Client: The target is a CheW-like domain-containing protein.

Target sequence: MEKFAVFKIGKEDFGVNISRVVEILKSQKIYFLPELPDFISGVINVRGEVIPLLDLRRRFGVHTKTGKCRIIVVRCEDEKIGLLVDEIDKIVPFSPEEISAPPAMFKGLKTEYLTGLGKKEDRIVILLNIERLLTSEEKIVLRESTDLIDPNPDLENCHCE

Starting minibinder: NNEPEVIVNIYDDDTEQEIIVYLQIGLFQLKQMAKETGSLYAPVRLIIIFYIDGNPIYLEAERMTIKEGIKKVRELLKELQ

Predicted starting complex, target first:
Amino acid sequence: MEKFAVFKIGKEDFGVNISRVVEILKSQKIYFLPELPDFISGVINVRGEVIPLLDLRRRFGVHTKTGKCRIIVVRCEDEKIGLLVDEIDKIVPFSPEEISAPPAMFKGLKTEYLTGLGKKEDRIVILLNIERLLTSEEKIVLRESTDLIDPNPDLENCHCE
Amino acid sequence: NNEPEVIVNIYDDDTEQEIIVYLQIGLFQLKQMAKETGSLYAPVRLIIIFYIDGNPIYLEAERMTIKEGIKKVRELLKELQ
């Protein structure tokens, strides 16, 4: 039985395994750098560590209401990525029997990004696979871009507004 | 960094349910550290921050044992539940 942090993007419930969650933050200053790949919305500075942001609302094409926004910092392999989400709901445990494979396309989402669909009572939670949120090519591009961005701490400070 | 940390950020616009989620994640991390080290007496730095208008108020920021950290997080959860 694994536990998932359930959150909303638009009207849909999504989940990530809490074993992959590092911390949850309120939206903070986002730095937009021209060398960043298109799939990265920007970076944040968390206690001196530069963390790239993946806007799940944009990636999944979900139109959201304005207002509250949270960042879920997750660990993908040995790297940290911030996920921009609308709101946090609750922690839900799912047994293997409660997780089913999605069809090839589910609500416009490619199944390659999913661990599966968590089914409990009359709710469906779209369970994200953190290791698969980025393609292998995107992971390579991200590593190369972050290597170029952080050769000198002085440049980070100069960019901040 | 030789000392593991557990950090829980709480904001003044978080709902009670959201705060419970954040504390439950912190609790899970403490329990996972105990399993990985094999000891409830291994050191951890538990940091619990409540932000009011962007200003931090440290509810916890001390070095302690994992056992003590679990106890503190459970006490906070009990007050909310």
């Amino acid at each position: 039985m694994e536990k998932f942090a359930v959150f909303k993007i638009g009207k849909e419930d999504f989940g990530v395994n809490i074993s992959r969650v590092v911390e949850i933050l309120k939206s903070q200053k986002i730095y937009f750098l021209p060398e960043l790949p298109d799939f990265i919305s920007g970076v944040i500075n968390v206690r001196g560590e530069v963390i790239p942001l993946l806007d799940l609302r944009r990636r999944f094409g979900v139109h959201t209401k304005t207002g509250k926004c949270r960042i879920i910092v997750v660990r993908c392999e040995d790297e940290k990525i911030g996920l921009l989400v609308d709101e946090i709901d609750k922690i839900v445990p799912f047994s293997p029997e409660e997780i089913s494979a999605p069809p090839a396309m589910f609500k416009g989402l490619k199944t390659e990004y999913l661990t599966g669909l968590g089914k409990k009572e009359d709710r469906i939670v779209i369970l994200l696979n953190i290791e698969r949120l980025l393609t292998s090519e995107e992971k390579i591009v991200l590593r190369e871009s972050t290597d170029l961005i952080d050769p000198n701490p002085d440049l980070e400070n100069c960019h901040c507004e | 960094n030789n000392e593991p940390e557990v950090i829980v950020n709480i904001y003044d616009d978080d709902t009670e349910q959201e705060i419970i989620v954040y504390l439950q994640i912190g609790l899970f991390q403490l329990k996972q550290m105990a399993k990985e080290t094999g000891s409830l007496y291994a050191p951890v730095r538990l940091i619990i921050i409540f932000y009011i208008d962007g200003n931090p108020i440290y509810l916890e920021a001390e070095r302690m044992t994992i056992k003590e950290g679990i106890k503190k997080v459970r006490e906070l959860l009990k007050e909310l539940q």

Consultant: Every structure and binding outcome discussed here is a computational prediction rather than a measurement.

Client: For the first trial, comment on whether Asp13Trp favours or disfavours binding.

Consultant: It is predicted to disfavour binding strongly. Asp13, in a binder loop, forms salt bridges with target Lys26 and Arg70, and its backbone hydrogen-bonds to target Lys68. With tryptophan, the binder cannot be placed reliably. A bulky, neutral ring presumably suits this positively charged patch poorly.

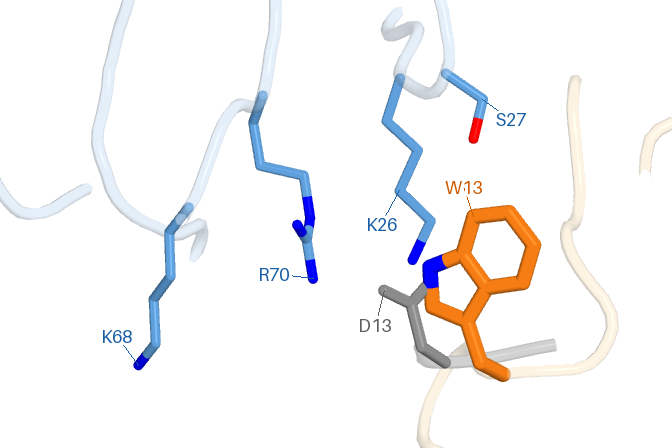
Asp13Trp, with the old side chain in gray, the new one in orange, and target Lys26, Ser27, Lys68 and Arg70 in blue. In every panel, a dashed line is a polar contact in that particular model; the text counts only contacts that most of the models share.

Client: How would you describe the impact of Asp13Leu on binding?

Consultant: Negative, the predictions suggest. Leucine cannot form salt bridges and only grazes target Lys26. Binder Glu18 gains a bridge to target Arg70, and binder Ile7 meets target Arg47, but these apparently do not compensate. The starting design remains our template, the best design so far.

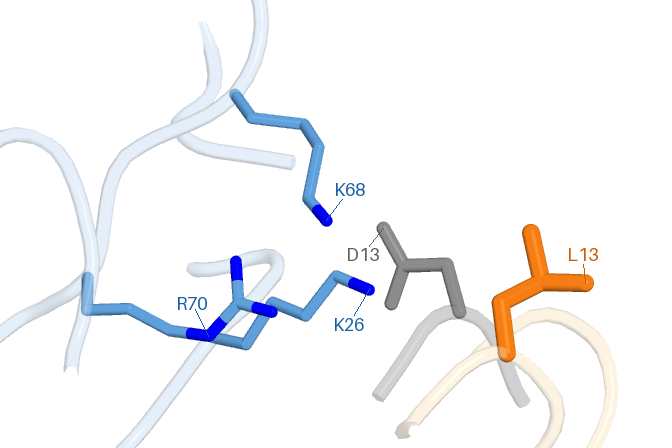
Asp13Leu beside target Lys26, Lys68 and Arg70.

Client: How does Phe50Glu change affinity for the target?

Consultant: It raises predicted affinity greatly, and this variant becomes the template. Position 50, in the binder's second strand, makes no lasting target contact with either side chain. Binder Ile7 now rests against target Glu23, but the contacts do not explain so large a gain.

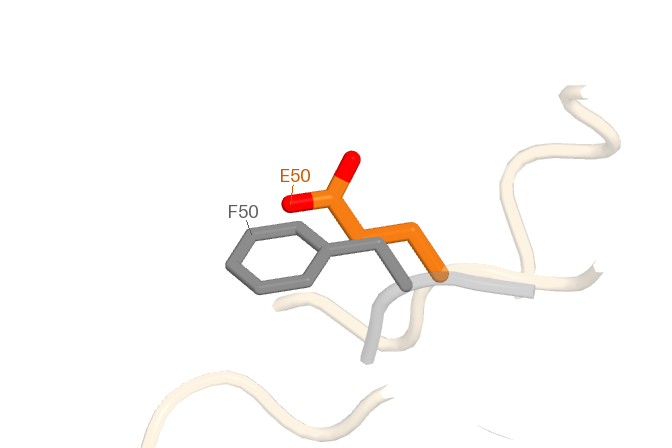
Phe50Glu, with no target residue near enough to draw.

Client: Does Asp13Glu/Gln24Leu favour or disfavour binding?

Consultant: It strongly disfavours predicted binding. Glutamate keeps the bridge to target Lys26 but loses the one to Arg70, while position 24, in the binder's first helix, lies against target Ile91 either way. Binder Asn9 also loses its hydrogen bond to the backbone of target Ile24, and binder Glu18 trades target Lys68 for Arg70. The longer acid may fit the loop poorly, though this trial cannot separate the changes.

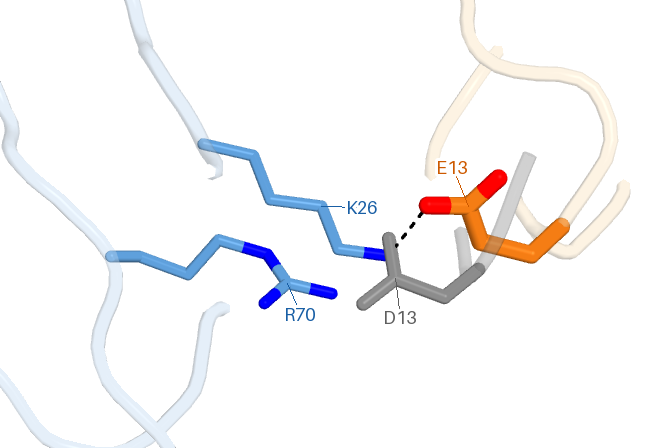
Asp13Glu beside target Lys26 and Arg70.

Client: What is the impact of Phe28Tyr/Gln29Val?

Consultant: Very negative, as modelled. In the binder's first helix, Phe28 sits against target Ile18 and Ser19, and Gln29 hydrogen-bonds to the backbone of target Val21 and Val22. Here tyrosine retains only Ile18, and valine, whose side chain cannot hydrogen-bond, scarcely reaches glutamine's partners. Either loss could contribute.

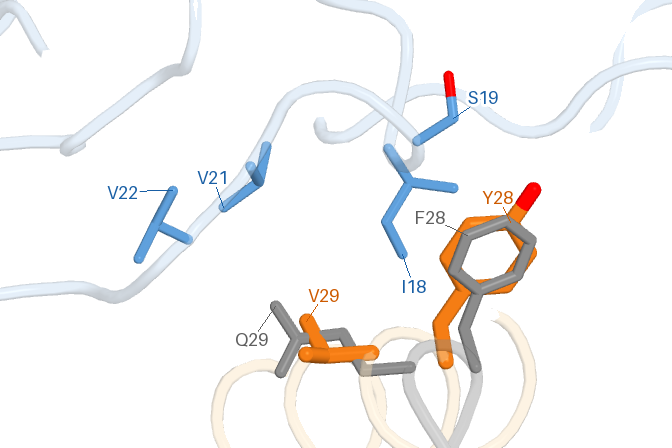
Phe28Tyr/Gln29Val with target Ile18, Ser19, Val21 and Val22.

Client: How does Val21Thr/Tyr22Lys change affinity?

Consultant: It is predicted to raise it, and both changes join Glu50 in the template. Binder Val21, in the first helix, touched target Ile88, Lys90 and Ile91. Threonine, similar in shape, keeps the isoleucine contacts and adds a hydrogen bond to the backbone of target Asp89. Binder Lys22 leans on target Ile24 as tyrosine did, but replaces a hydrogen bond to target Arg70 with a potentially repulsive charge nearby.

Elsewhere, binder Asp12 and Glu18 gain bridges to target Lys26 and Arg70 respectively, and binder Gln17 meets target Lys90. The new polar contacts may outweigh the repulsion, but neither change can be credited alone.

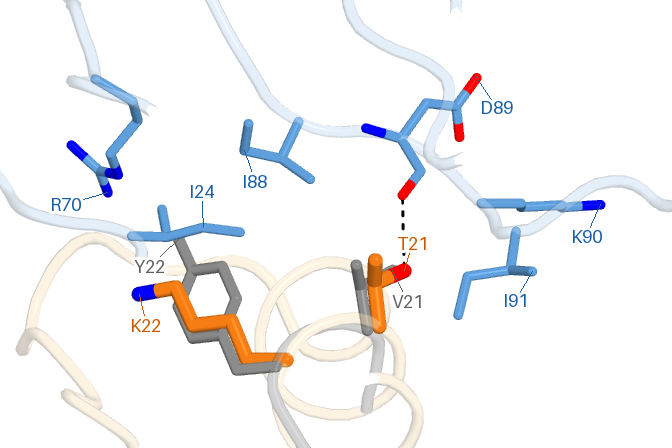
Val21Thr/Tyr22Lys among target Ile24, Arg70, Ile88, Asp89, Lys90 and Ile91.

Client: Comment on whether Phe28Val favours or disfavours binding.

Consultant: It disfavours binding in the predictions. Valine still touches target Ile18 but loses Ser19, probably because it lacks the ring's reach. Farther away, binder Asp13 loses its bridge to target Lys26.

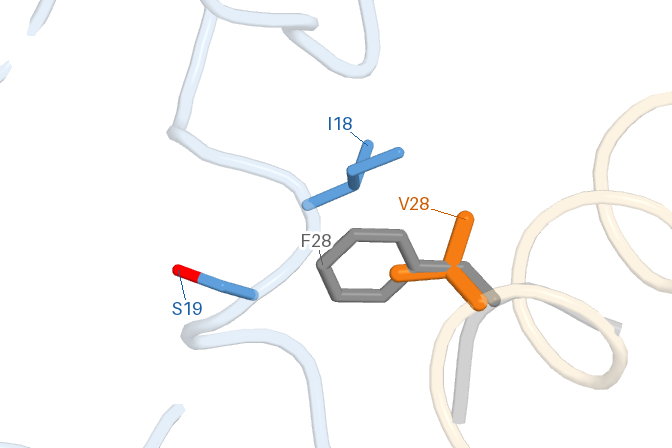
Phe28Val beside target Ile18 and Ser19.

Client: How would you describe the impact of Tyr11Ala/Asp14Thr?

Consultant: The computed impact is strongly negative. Tyr11, in the binder's first strand, lies against target Leu25 and Lys26 and hydrogen-bonds to the latter's backbone. Alanine keeps only the packing against Lys26. In the binder loop, threonine reduces Asp14's bridge with target Arg70 to a glancing contact. Binder Asn9 and Asp13 lose polar contacts too, suggesting that the pair loosens this whole stretch.

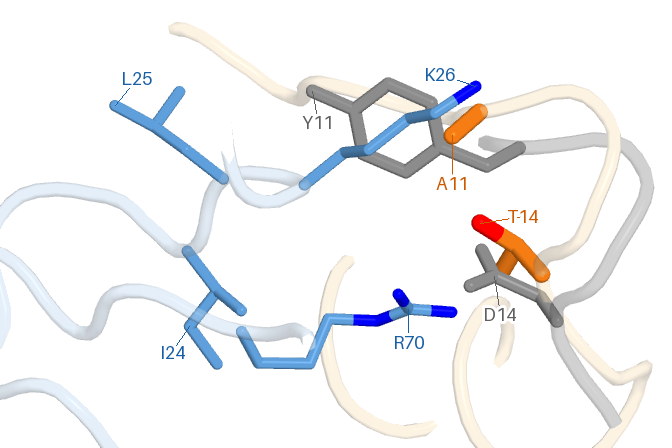
Tyr11Ala/Asp14Thr with target Ile24, Leu25, Lys26 and Arg70.

Client: What does Asp14Met do to affinity?

Consultant: It lowers predicted affinity sharply. Methionine has no charge to pair with target Arg70, and no dependable bound arrangement emerges. There are thus no new contacts to interpret, but losing aspartate's salt bridge is a plausible cause.

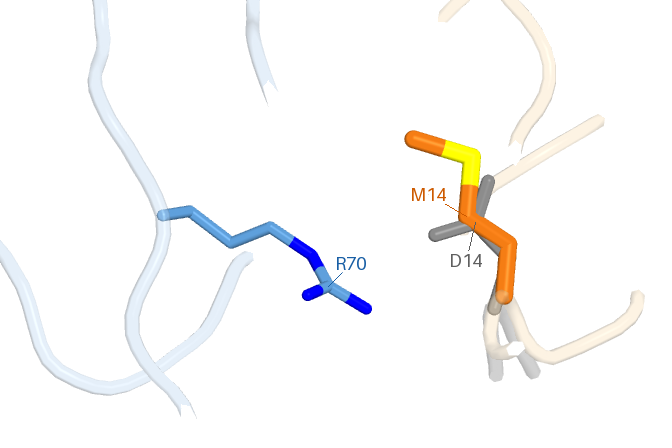
Asp14Met beside target Arg70.

Client: Is Asp14Met/Gln29Phe favourable or unfavourable for binding?

Consultant: Highly unfavourable, according to the predictions. It removes the acid that pairs with target Arg70 and the amide that bonds to the backbone of target Val21 and Val22. The binder's placement is again uncertain. Since Asp14Met does that alone, we learn little about phenylalanine at position 29.

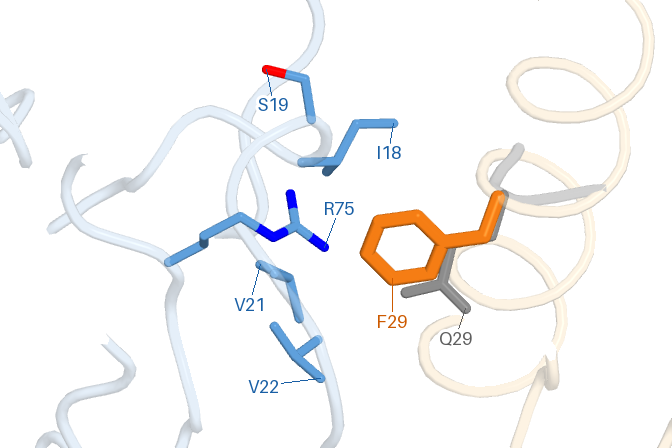
Gln29Phe, with the variant laid onto the template's pose, near target Ile18, Ser19, Val21, Val22 and Arg75.

Client: What impact does Gln17Phe have on binding?

Consultant: A negative one is expected. Gln17, in the binder's first helix, rests on target Lys90, whereas phenylalanine merely brushes target Asp89. Binder Thr21 picks up contact with Lys90, apparently without making up the difference. A flexible polar side chain may suit this charged spot better than a rigid ring.

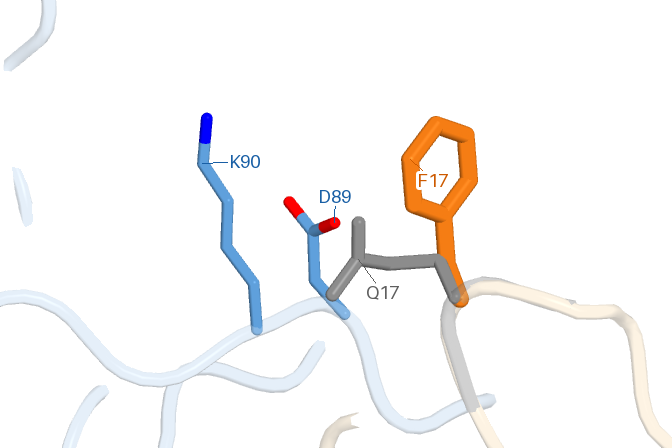
Gln17Phe beside target Asp89 and Lys90.

Client: How does Gln29Tyr change affinity?

Consultant: It lowers the modelled affinity. Glutamine bonds to the backbone of target Val21 and Val22. Tyrosine instead bonds to the backbone of target Ile18, Ser19 and Val21 and presses against Ser19 and Val21, while binder Ile25 gains contact with target Ile18. These contacts do not readily explain the decline, although the lost bond to Val22 may matter.

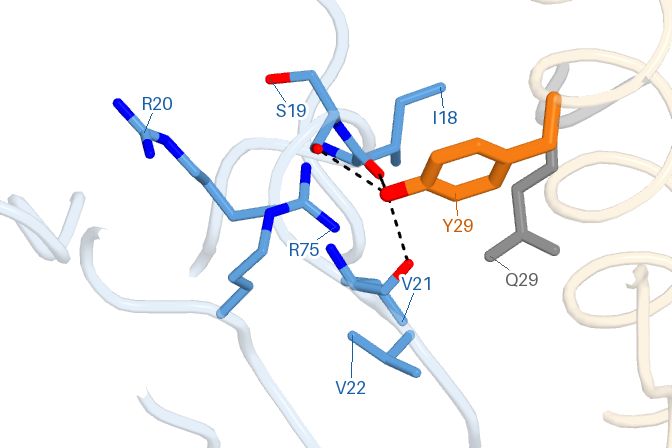
Gln29Tyr with target Ile18, Ser19, Arg20, Val21, Val22 and Arg75.

Client: Comment on whether Tyr11Met favours or disfavours binding.

Consultant: It is predicted to disfavour binding heavily. Methionine preserves the packing against target Leu25 and Lys26 and also reaches Arg70, but the hydrogen bond to Lys26's backbone disappears, as it did in the alanine variant. Hydrophobic contact alone seems insufficient to replace tyrosine.

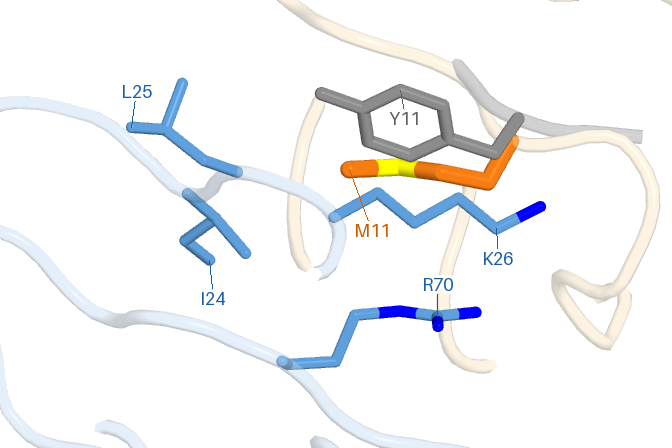
Tyr11Met with target Ile24, Leu25, Lys26 and Arg70.

Client: How would you describe the impact of Phe28Tyr alone?

Consultant: Negligible, by prediction, so the template stands. Tyrosine covers target Ile18 and Ser19 as phenylalanine does, and its hydroxyl adds no hydrogen bond to the target. This points to Gln29Val as the likelier problem in the earlier pair, although that trial used a different template.

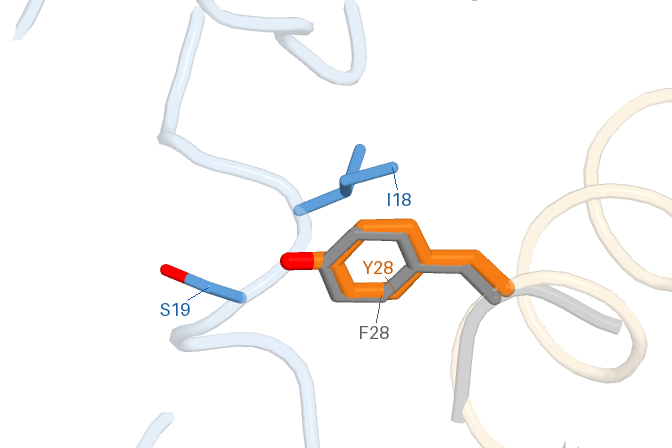
Phe28Tyr beside target Ile18 and Ser19.

Client: How does Phe28Trp change affinity?

Consultant: It leaves predicted affinity about the same, and the template keeps phenylalanine. The larger ring also lies against target Ile18 and Ser19. Taken with the tyrosine and valine trials, this suggests that the site prefers a broad aromatic side chain but cares little which.

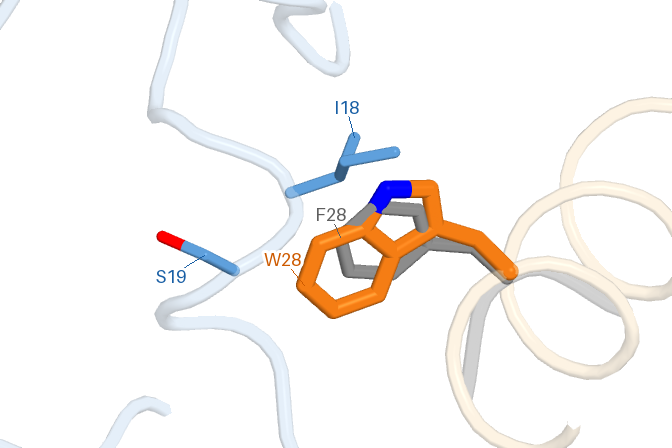
Phe28Trp beside target Ile18 and Ser19.

Client: Which design ranks best overall?

Consultant: The one carrying Val21Thr/Tyr22Lys/Phe50Glu. It is predicted to bind far better than the starting design, and its interface is modelled with confidence.

Final sequence: NNEPEVIVNIYDDDTEQEIITKLQIGLFQLKQMAKETGSLYAPVRLIIIEYIDGNPIYLEAERMTIKEGIKKVRELLKELQ

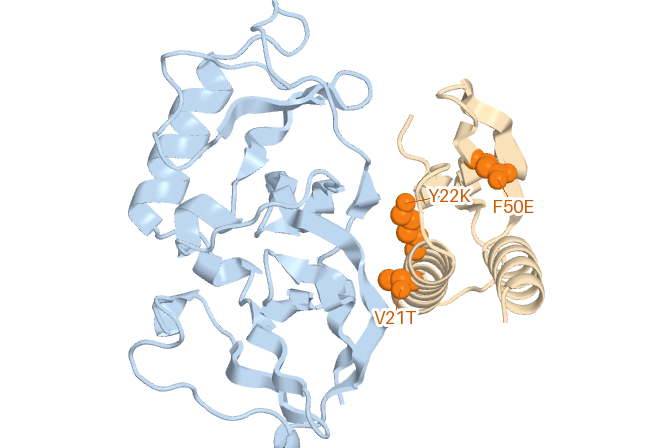
The whole final complex, with the target in pale blue, the binder in pale orange, and the side chains changed by Val21Thr/Tyr22Lys/Phe50Glu as orange spheres.

Client: What does this target want from a binder?

Consultant: The predictions favour acidic side chains facing target Lys26, Lys68 and Arg70, especially binder Asp13 and Asp14, supported by Asp12 and Glu18. On the binder's first strand they favour Tyr11, which combines packing with a hydrogen bond to the target backbone, alongside the hydrogen-bonding Asn9.

Along the binder's first helix, they favour polar Gln17, the Thr21/Lys22 pair against target Ile24, Ile88 and Ile91, an aromatic ring at 28, and Gln29 reaching the backbone of target Val21 and Val22. Away from the interface, they strongly prefer glutamate to phenylalanine at binder position 50, for reasons the contacts leave open.

They argue against uncharged replacements at binder positions 13 and 14, methionine at 11, phenylalanine at 17, valine at 28 and tyrosine at 29. Glutamate at 13 and valine at 29 are also suspect, though each appears only in a pair. Overall, the predictions favour preserving the loop's salt bridges and the hydrogen bonds to the target backbone over trading them for hydrophobic bulk.